Designing a minibinder against an actinomycete phosphatase domain

The target is a phosphotyrosine protein phosphatase I domain-containing protein from Actinomycetes, and the sequence used may be one domain of it. The site is a stretch of helix together with the loops on either side.

Target sequence: MNNHTITIVFACKQNAGRSQIAAAIARQQAPAYIHIVSAGTTPAEHIHPQVMQALMQRGLSPVNLTPQLLTDEIVAQADWVITMGCGEACPVYPGKHYVDWPVADPAHASSLEVEAIIADIEGRVRDLLQRIQS

Starting minibinder, 68 residues: KYTVHIHIIILNKKGKLKEWNFEIKNVKNYKEILKKATQLLLYAIQVVGKDDVVGVVLVIVVDDDDHQ

Predicted structure:
Amino acid sequence: MNNHTITIVFACKQNAGRSQIAAAIARQQAPAYIHIVSAGTTPAEHIHPQVMQALMQRGLSPVNLTPQLLTDEIVAQADWVITMGCGEACPVYPGKHYVDWPVADPAHASSLEVEAIIADIEGRVRDLLQRIQS
Amino acid sequence: KYTVHIHIIILNKKGKLKEWNFEIKNVKNYKEILKKATQLLLYAIQVVGKDDVVGVVLVIVVDDDDHQ
């Protein structure tokens, strides 16, 4: 095995919108050595229907179909921790890259608003992956 | 490449129907179509509640984008 695997955790509150969107986009774009994880500080029971619809329309797949809790173990294993509206609840460990993205919450968004949120996240993911691979 | 339309109708124990109509673009082959349909079916069952599902209808419509 190798020391070249990089793990990115995308986190939001519910793991039903922002983090699922970011993780799905990142997994599609990232090279194999970049491991993508998605979690939430207070996970919902399922991905928001309007988010699931939008991912499907773009040919994307969720990284984890069921929202999961952002545990200390998940954060401890990460090299990059990307938070979207949950940073105050995220465990902080030395030696990790913490980035907060001020992204709108799609929980009650219209389909047009969801599309705008996805476009915002796409740009941020592209920039992040370029930064990691540089 | 294919555009795939996946229709899911679930009947719950209270006799209510829940419906989903998904459009999936840039699908490469039939293996990917089946993978996506399975994923969406599991999602739909999850939303209804596994123990509350009485019946399921799954309809897959495939459009070949190269043969219009």

The target's helix presents Pro49, Met52, Gln53, Met56 and Gln57, and its loops include His46, Ile47, Ser61, Leu65 and Thr66. The binder meets this surface with its second strand and first helix. All structures and binding outcomes here are computed, and none comes from an experiment. Each variant makes one replacement in the incumbent, the best binder so far, and is judged against it.

1. What happens if we change Gln46 to Asn, in the binder's helix? Prediction: the variant is far more likely to bind, by the model, and becomes the incumbent. Asn keeps the hydrogen bond to the target's Thr66 and also rests against its Leu65. Elsewhere, the binder's Lys25 backbone gains a bond to target Gln57, and binder Tyr43 meets target Pro49. The shorter amide may let the partners sit closer.

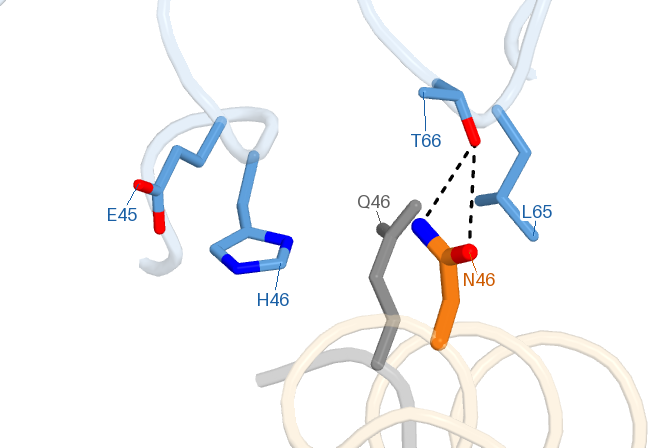
Gln46 to Asn, with the old side chain gray, the new one orange, and target Glu45, His46, Leu65 and Thr66 blue. These views use one predicted model apiece and draw its polar contacts as dashes; the text follows the consensus of the predictions, so the two can differ.

2. What about Lys25 to Gly, on the binder's strand? Prediction: binding is expected to suffer, and the incumbent stays. The backbone bond to target Gln57 gives way to one with the main chain of target Met56. Other contacts shift too, with binder Glu23 losing its bond to target Gln53. Glycine's flexibility may unsettle the strand.

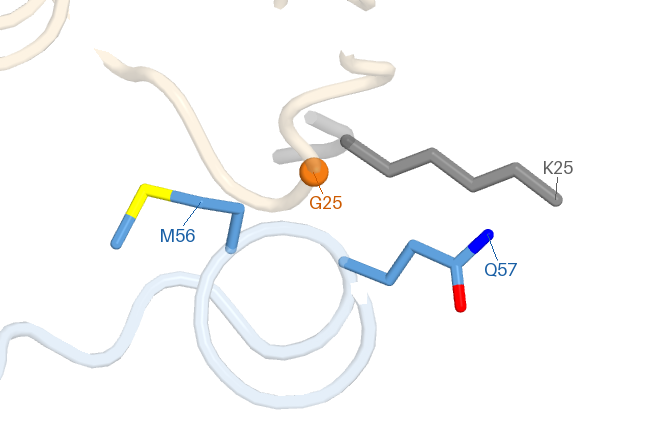
Lys25 to Gly near target Met56 and Gln57, with the old binder laid onto the new pose.

3. How does a ring fare there, with Lys25 to Tyr? Prediction: the model finds binding far less likely, so Lys stays. Lys25 bonds to target Gln57 through its backbone, but the variant cannot be placed reliably on the target, leaving no new contacts to explain the result.

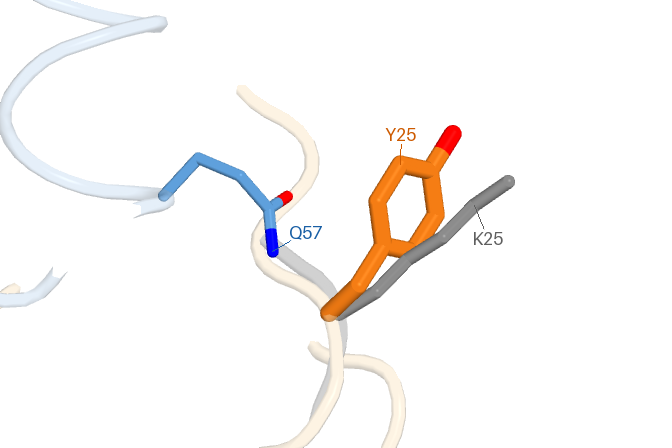
Lys25 to Tyr beside target Gln57, with the variant laid onto the earlier pose.

4. Suppose we reverse a charge on the strand, Glu23 to Lys? Prediction: modelled binding improves, and Lys23 is carried forward. Either residue bonds to target Gln53 through its backbone, while binder Tyr43 loses touch with target Pro49. These contacts do not explain the gain, though longer-range electrostatics might.

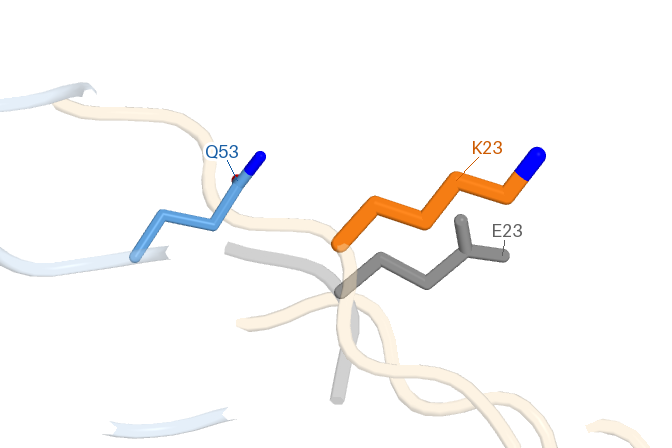
Glu23 to Lys beside target Gln53.

5. Back on the helix, what does Asn46 to Tyr do? Prediction: it greatly impairs computed binding, and Asn stays. Tyr still lies against target Leu65 but gives up the hydrogen bond to target Thr66. A new contact between binder Ile24 and target Met56 does not compensate. This position seems to suit a short polar group.

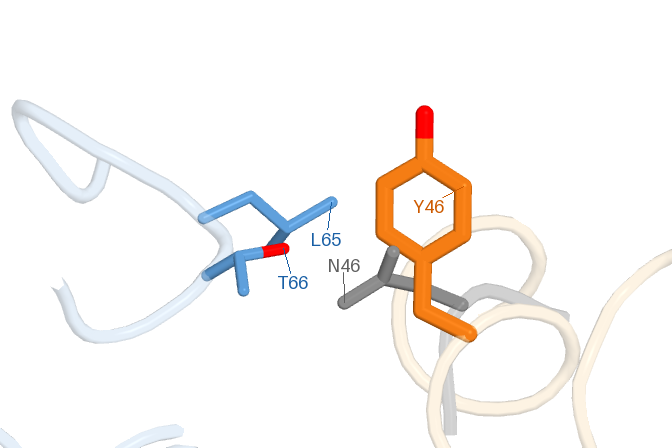
Asn46 to Tyr with target Leu65 and Thr66.

6. What follows from trimming the strand's Phe22 to Ala? Prediction: the variant is much less likely to bind, by the model, and is set aside. Phe covers the target's Pro49 and Gln53, which a methyl group could hardly do. Lost packing is a plausible cause, although the variant yields no dependable arrangement to inspect.

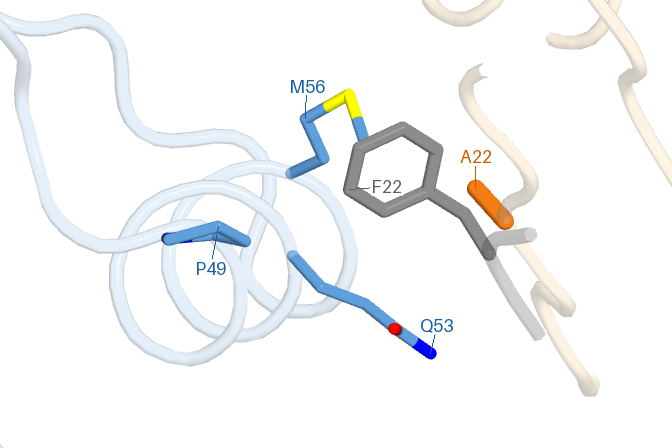
Phe22 to Ala with target Pro49, Gln53 and Met56.

7. And if we enlarge the helix's Leu40 to Phe? Prediction: this is expected to impair binding, so Leu remains. Leu nestles against the target's Met52 and Met56. Phe touches these and target Gln53 as well, but binder Phe22 comes away from target Pro49. The added bulk may crowd the neighbouring ring.

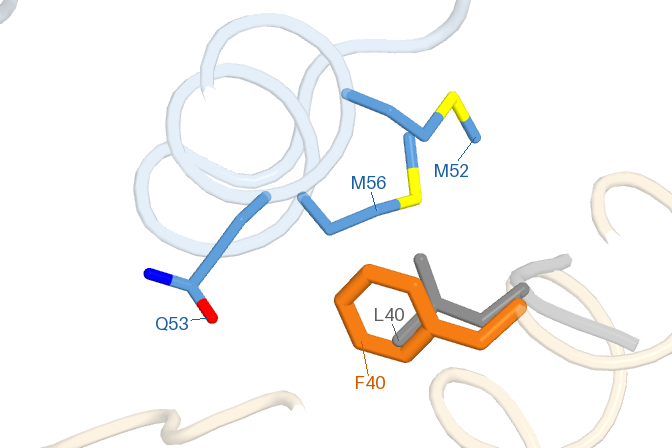
Leu40 to Phe with target Met52, Gln53 and Met56.

8. What does a hydroxyl do on the strand, in Phe22 to Tyr? Prediction: the model makes binding less likely, and Phe is kept. The ring leaves target Pro49 for Met52 and Met56, still touching Gln53. The backbones of binder Lys23 and Lys25 lose their bonds to the target, while binder Asn21 gains one. Accommodating the hydroxyl apparently shifts the strand.

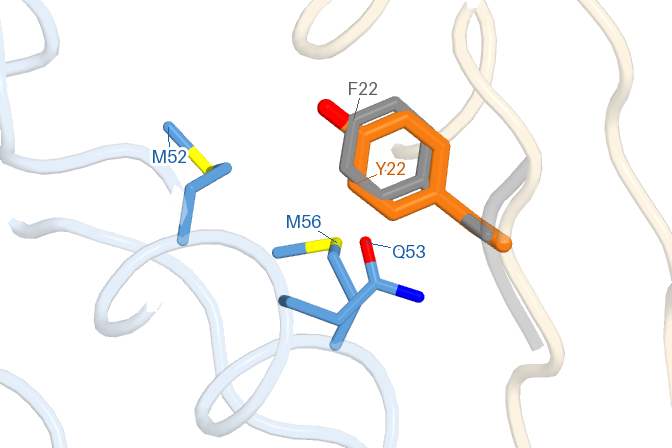
Phe22 to Tyr near target Met52, Gln53 and Met56, with the old binder laid onto the new pose.

9. How about Val47 to Ile, in the binder's helix? Prediction: modelled binding is sharply impaired, and Val stays. Both side chains lean on target His46, but binder Asn46 now parts from target Leu65, and binder Phe22 from target Pro49. Even one extra carbon may push the surfaces out of alignment.

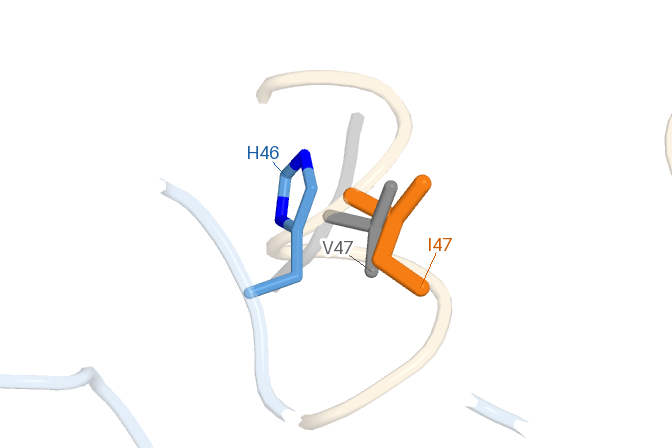
Val47 to Ile beside target His46.

10. What if we exchange positive side chains on the helix, Lys36 to Arg? Prediction: binding becomes less likely in the model, and the incumbent holds. Arg preserves the hydrogen bond to the backbone of target Met56 and adds packing against that residue and target Gly59. Binder Phe22, however, loses target Pro49, which may outweigh the local gain.

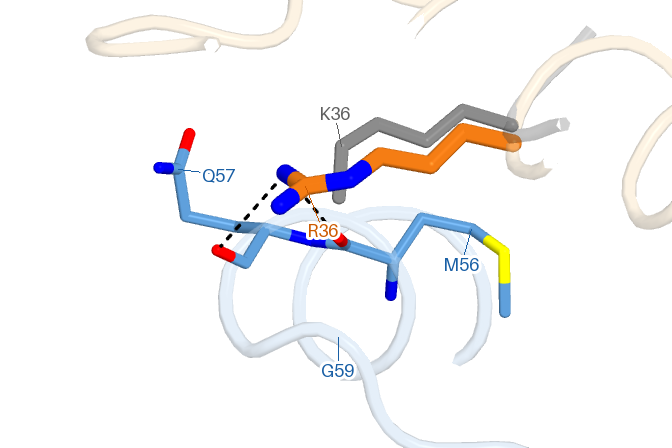
Lys36 to Arg with target Met56, Gln57 and Gly59.

11. Where does Lys25 to Leu, on the strand, take us? Prediction: to a variant far less likely to bind, by the model, so Lys remains. The backbone bond to target Gln57 survives, and the contacts offer no explanation. Taken with Tyr, the result suggests that bulky hydrophobic groups suit this position poorly.

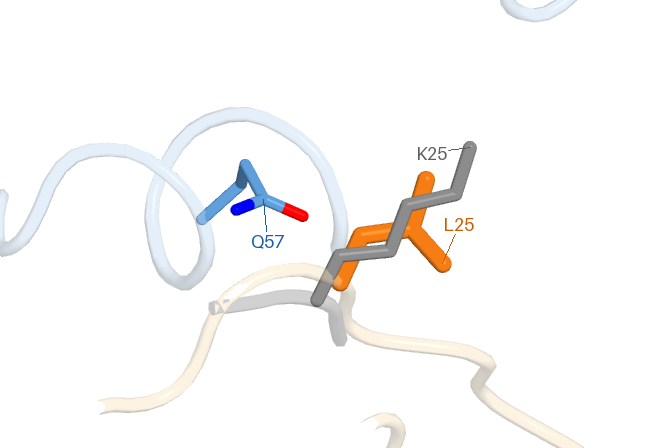
Lys25 to Leu beside target Gln57.

12. What comes of a polar replacement in the helix, Val47 to Asn? Prediction: it impairs computed binding and is not kept. Asn stays against target His46 and adds a hydrogen bond to it from the binder's backbone. Since Ile also falls behind, valine's combination of compactness and nonpolar surface seems to be what fits.

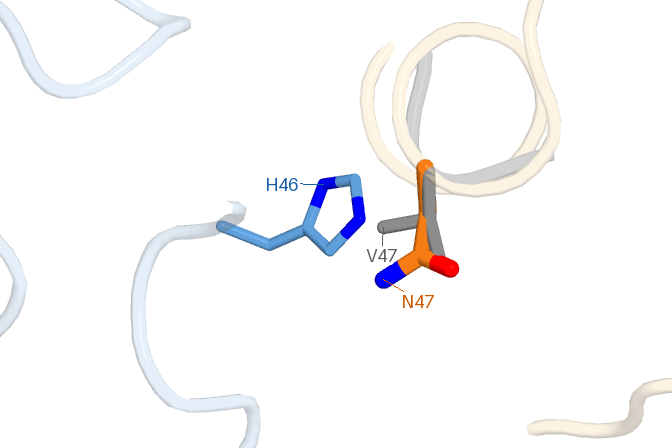
Val47 to Asn beside target His46.

13. What if the helix sheds a hydroxyl, with Tyr43 to Phe? Prediction: the model judges binding less likely, and Tyr stays. The ring still lies against the target's Ile47, Met52 and Leu65, but the hydrogen bond to the Ile47 backbone disappears. With the other contacts unchanged, that bond probably accounts for the difference.

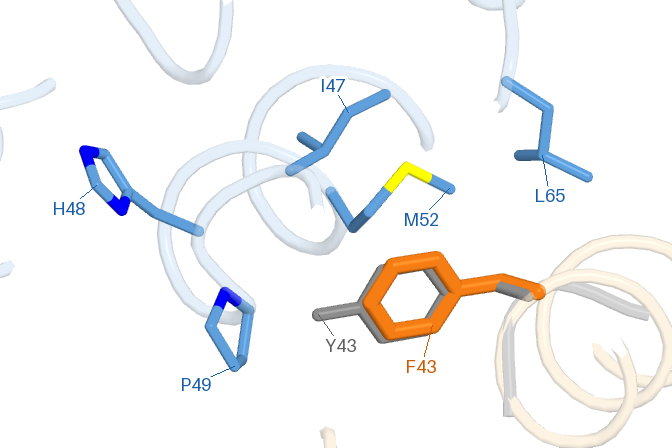
Tyr43 to Phe with target Ile47, His48, Pro49, Met52 and Leu65.

14. How does a small amide do on the strand, Lys25 to Asn? Prediction: binding is expected to weaken, leaving Lys in place. The backbone bond to target Gln57 persists, though binder Phe22 slips off target Pro49. Every alternative tried here removes a positive charge, so lysine may contribute something beyond its direct contacts.

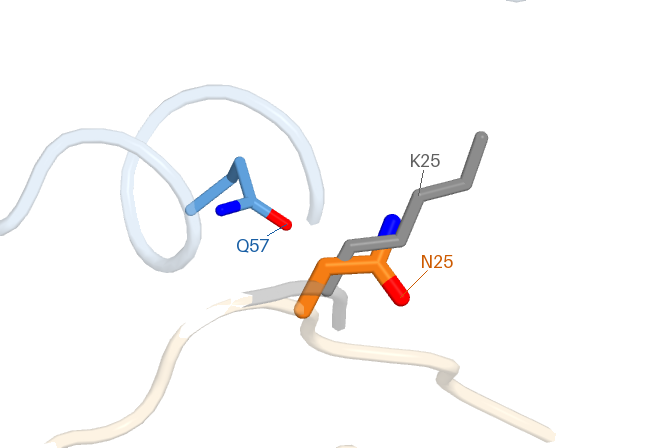
Lys25 to Asn beside target Gln57.

15. What about an acid in the helix, Tyr43 to Glu? Prediction: this severely impairs modelled binding, and the incumbent stands. No trustworthy placement of the variant emerges. Presumably a carboxylate, which is costly to take out of water, cannot stand in for a ring against the target's nonpolar Ile47, Met52 and Leu65.

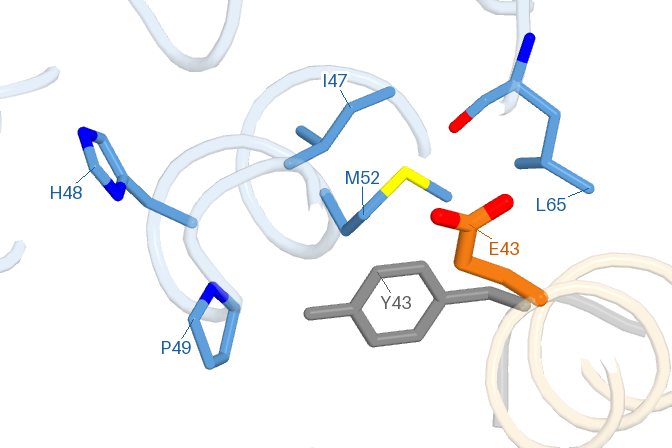
Tyr43 to Glu near target Ile47, Met52 and Leu65, with the variant laid onto the earlier pose.

16. Suppose we keep the shape and add a charge, changing the helix's Asn46 to Asp? Prediction: the variant is less likely to bind, by the model, so Asn remains. Asp likewise touches target Leu65 and bonds to target Thr66, so contacts alone do not separate them. A neutral amide may be easier to bury.

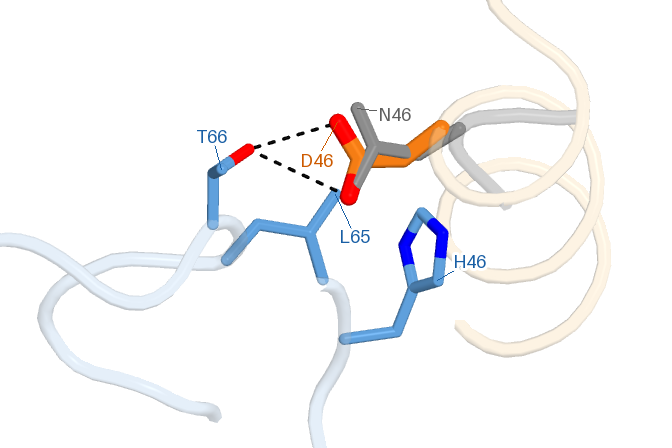
Asn46 to Asp with target His46, Leu65 and Thr66.

17. How does a flexible nonpolar chain fare in the helix, Tyr43 to Met? Prediction: computed binding is greatly impaired, and Tyr is retained. The binder sits differently, with Met against the target's Met52 and Met56 and without this position's contacts to target Ile47 and Leu65. As Phe costs less than Met or Glu, the ring appears to matter in addition to its hydroxyl.

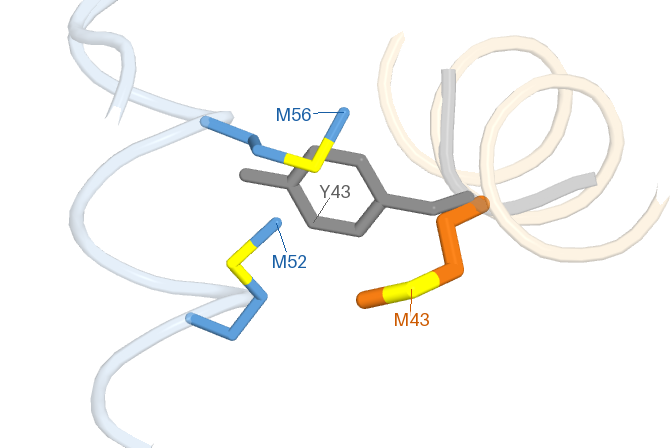
Tyr43 to Met near target Met52 and Met56, with the old binder laid onto the new pose.

18. And the same side chain a turn earlier, Gln39 to Met? Prediction: the model finds binding more likely, and this variant becomes the incumbent. Met gives up the hydrogen bond to target Ser61 but stays against target Met56, which binder Ile24 now touches too. A more hydrophobic surround for Met56 may be worth more than the lost bond.

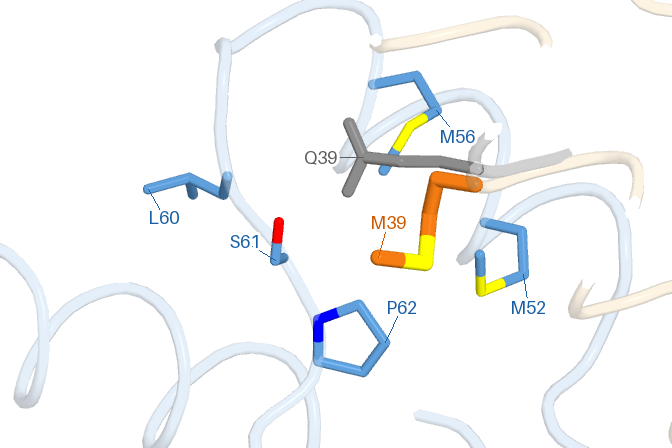
Gln39 to Met with target Met52, Met56, Leu60, Ser61 and Pro62.

The best design overall combines Gln46 to Asn, Glu23 to Lys and Gln39 to Met. By the model, it is far more likely to bind than the starting design, and its interface is predicted with confidence.

Final sequence: KYTVHIHIIILNKKGKLKEWNFKIKNVKNYKEILKKATMLLLYAINVVGKDDVVGVVLVIVVDDDDHQ

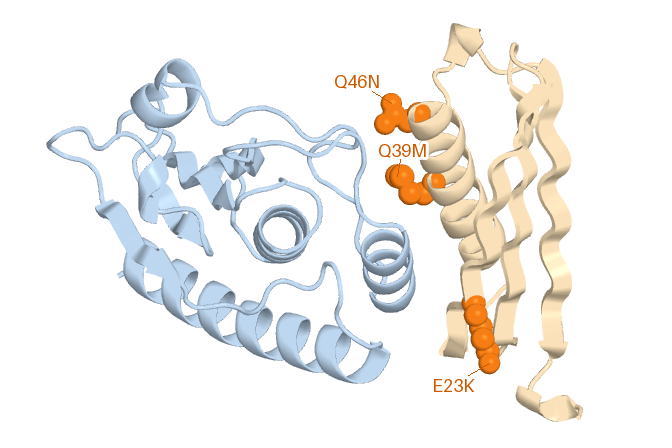
The final complex, with the target pale blue, the binder pale orange and the side chains that differ from the start as orange spheres.

So what does this target want from a binder? On the binder's helix, the predictions favor nonpolar Met39 and Leu40 against target Met56, with Leu40 also covering target Met52 and Lys36 bonding to the Met56 backbone. They favor Tyr43 for both its ring and its hydrogen bond to the backbone of target Ile47. Further along, they prefer a short neutral amide, Asn46, at the target's Leu65 and Thr66, and compact Val47 against its His46.

On the binder's strand, the predictions favor Phe22 over target Pro49 and Gln53, and lysines at 23 and 25, whose backbones bond to target Gln53 and Gln57 while Ile24 packs between them. They argue against losing the rings at binder positions 22 and 43, adding a hydroxyl at 22, enlarging 36, 40, 46 or 47, placing an acid at 43 or 46, and replacing Lys25, especially with a bulky hydrophobic residue. An added contact does not guarantee better predicted binding, particularly when it comes at the expense of another.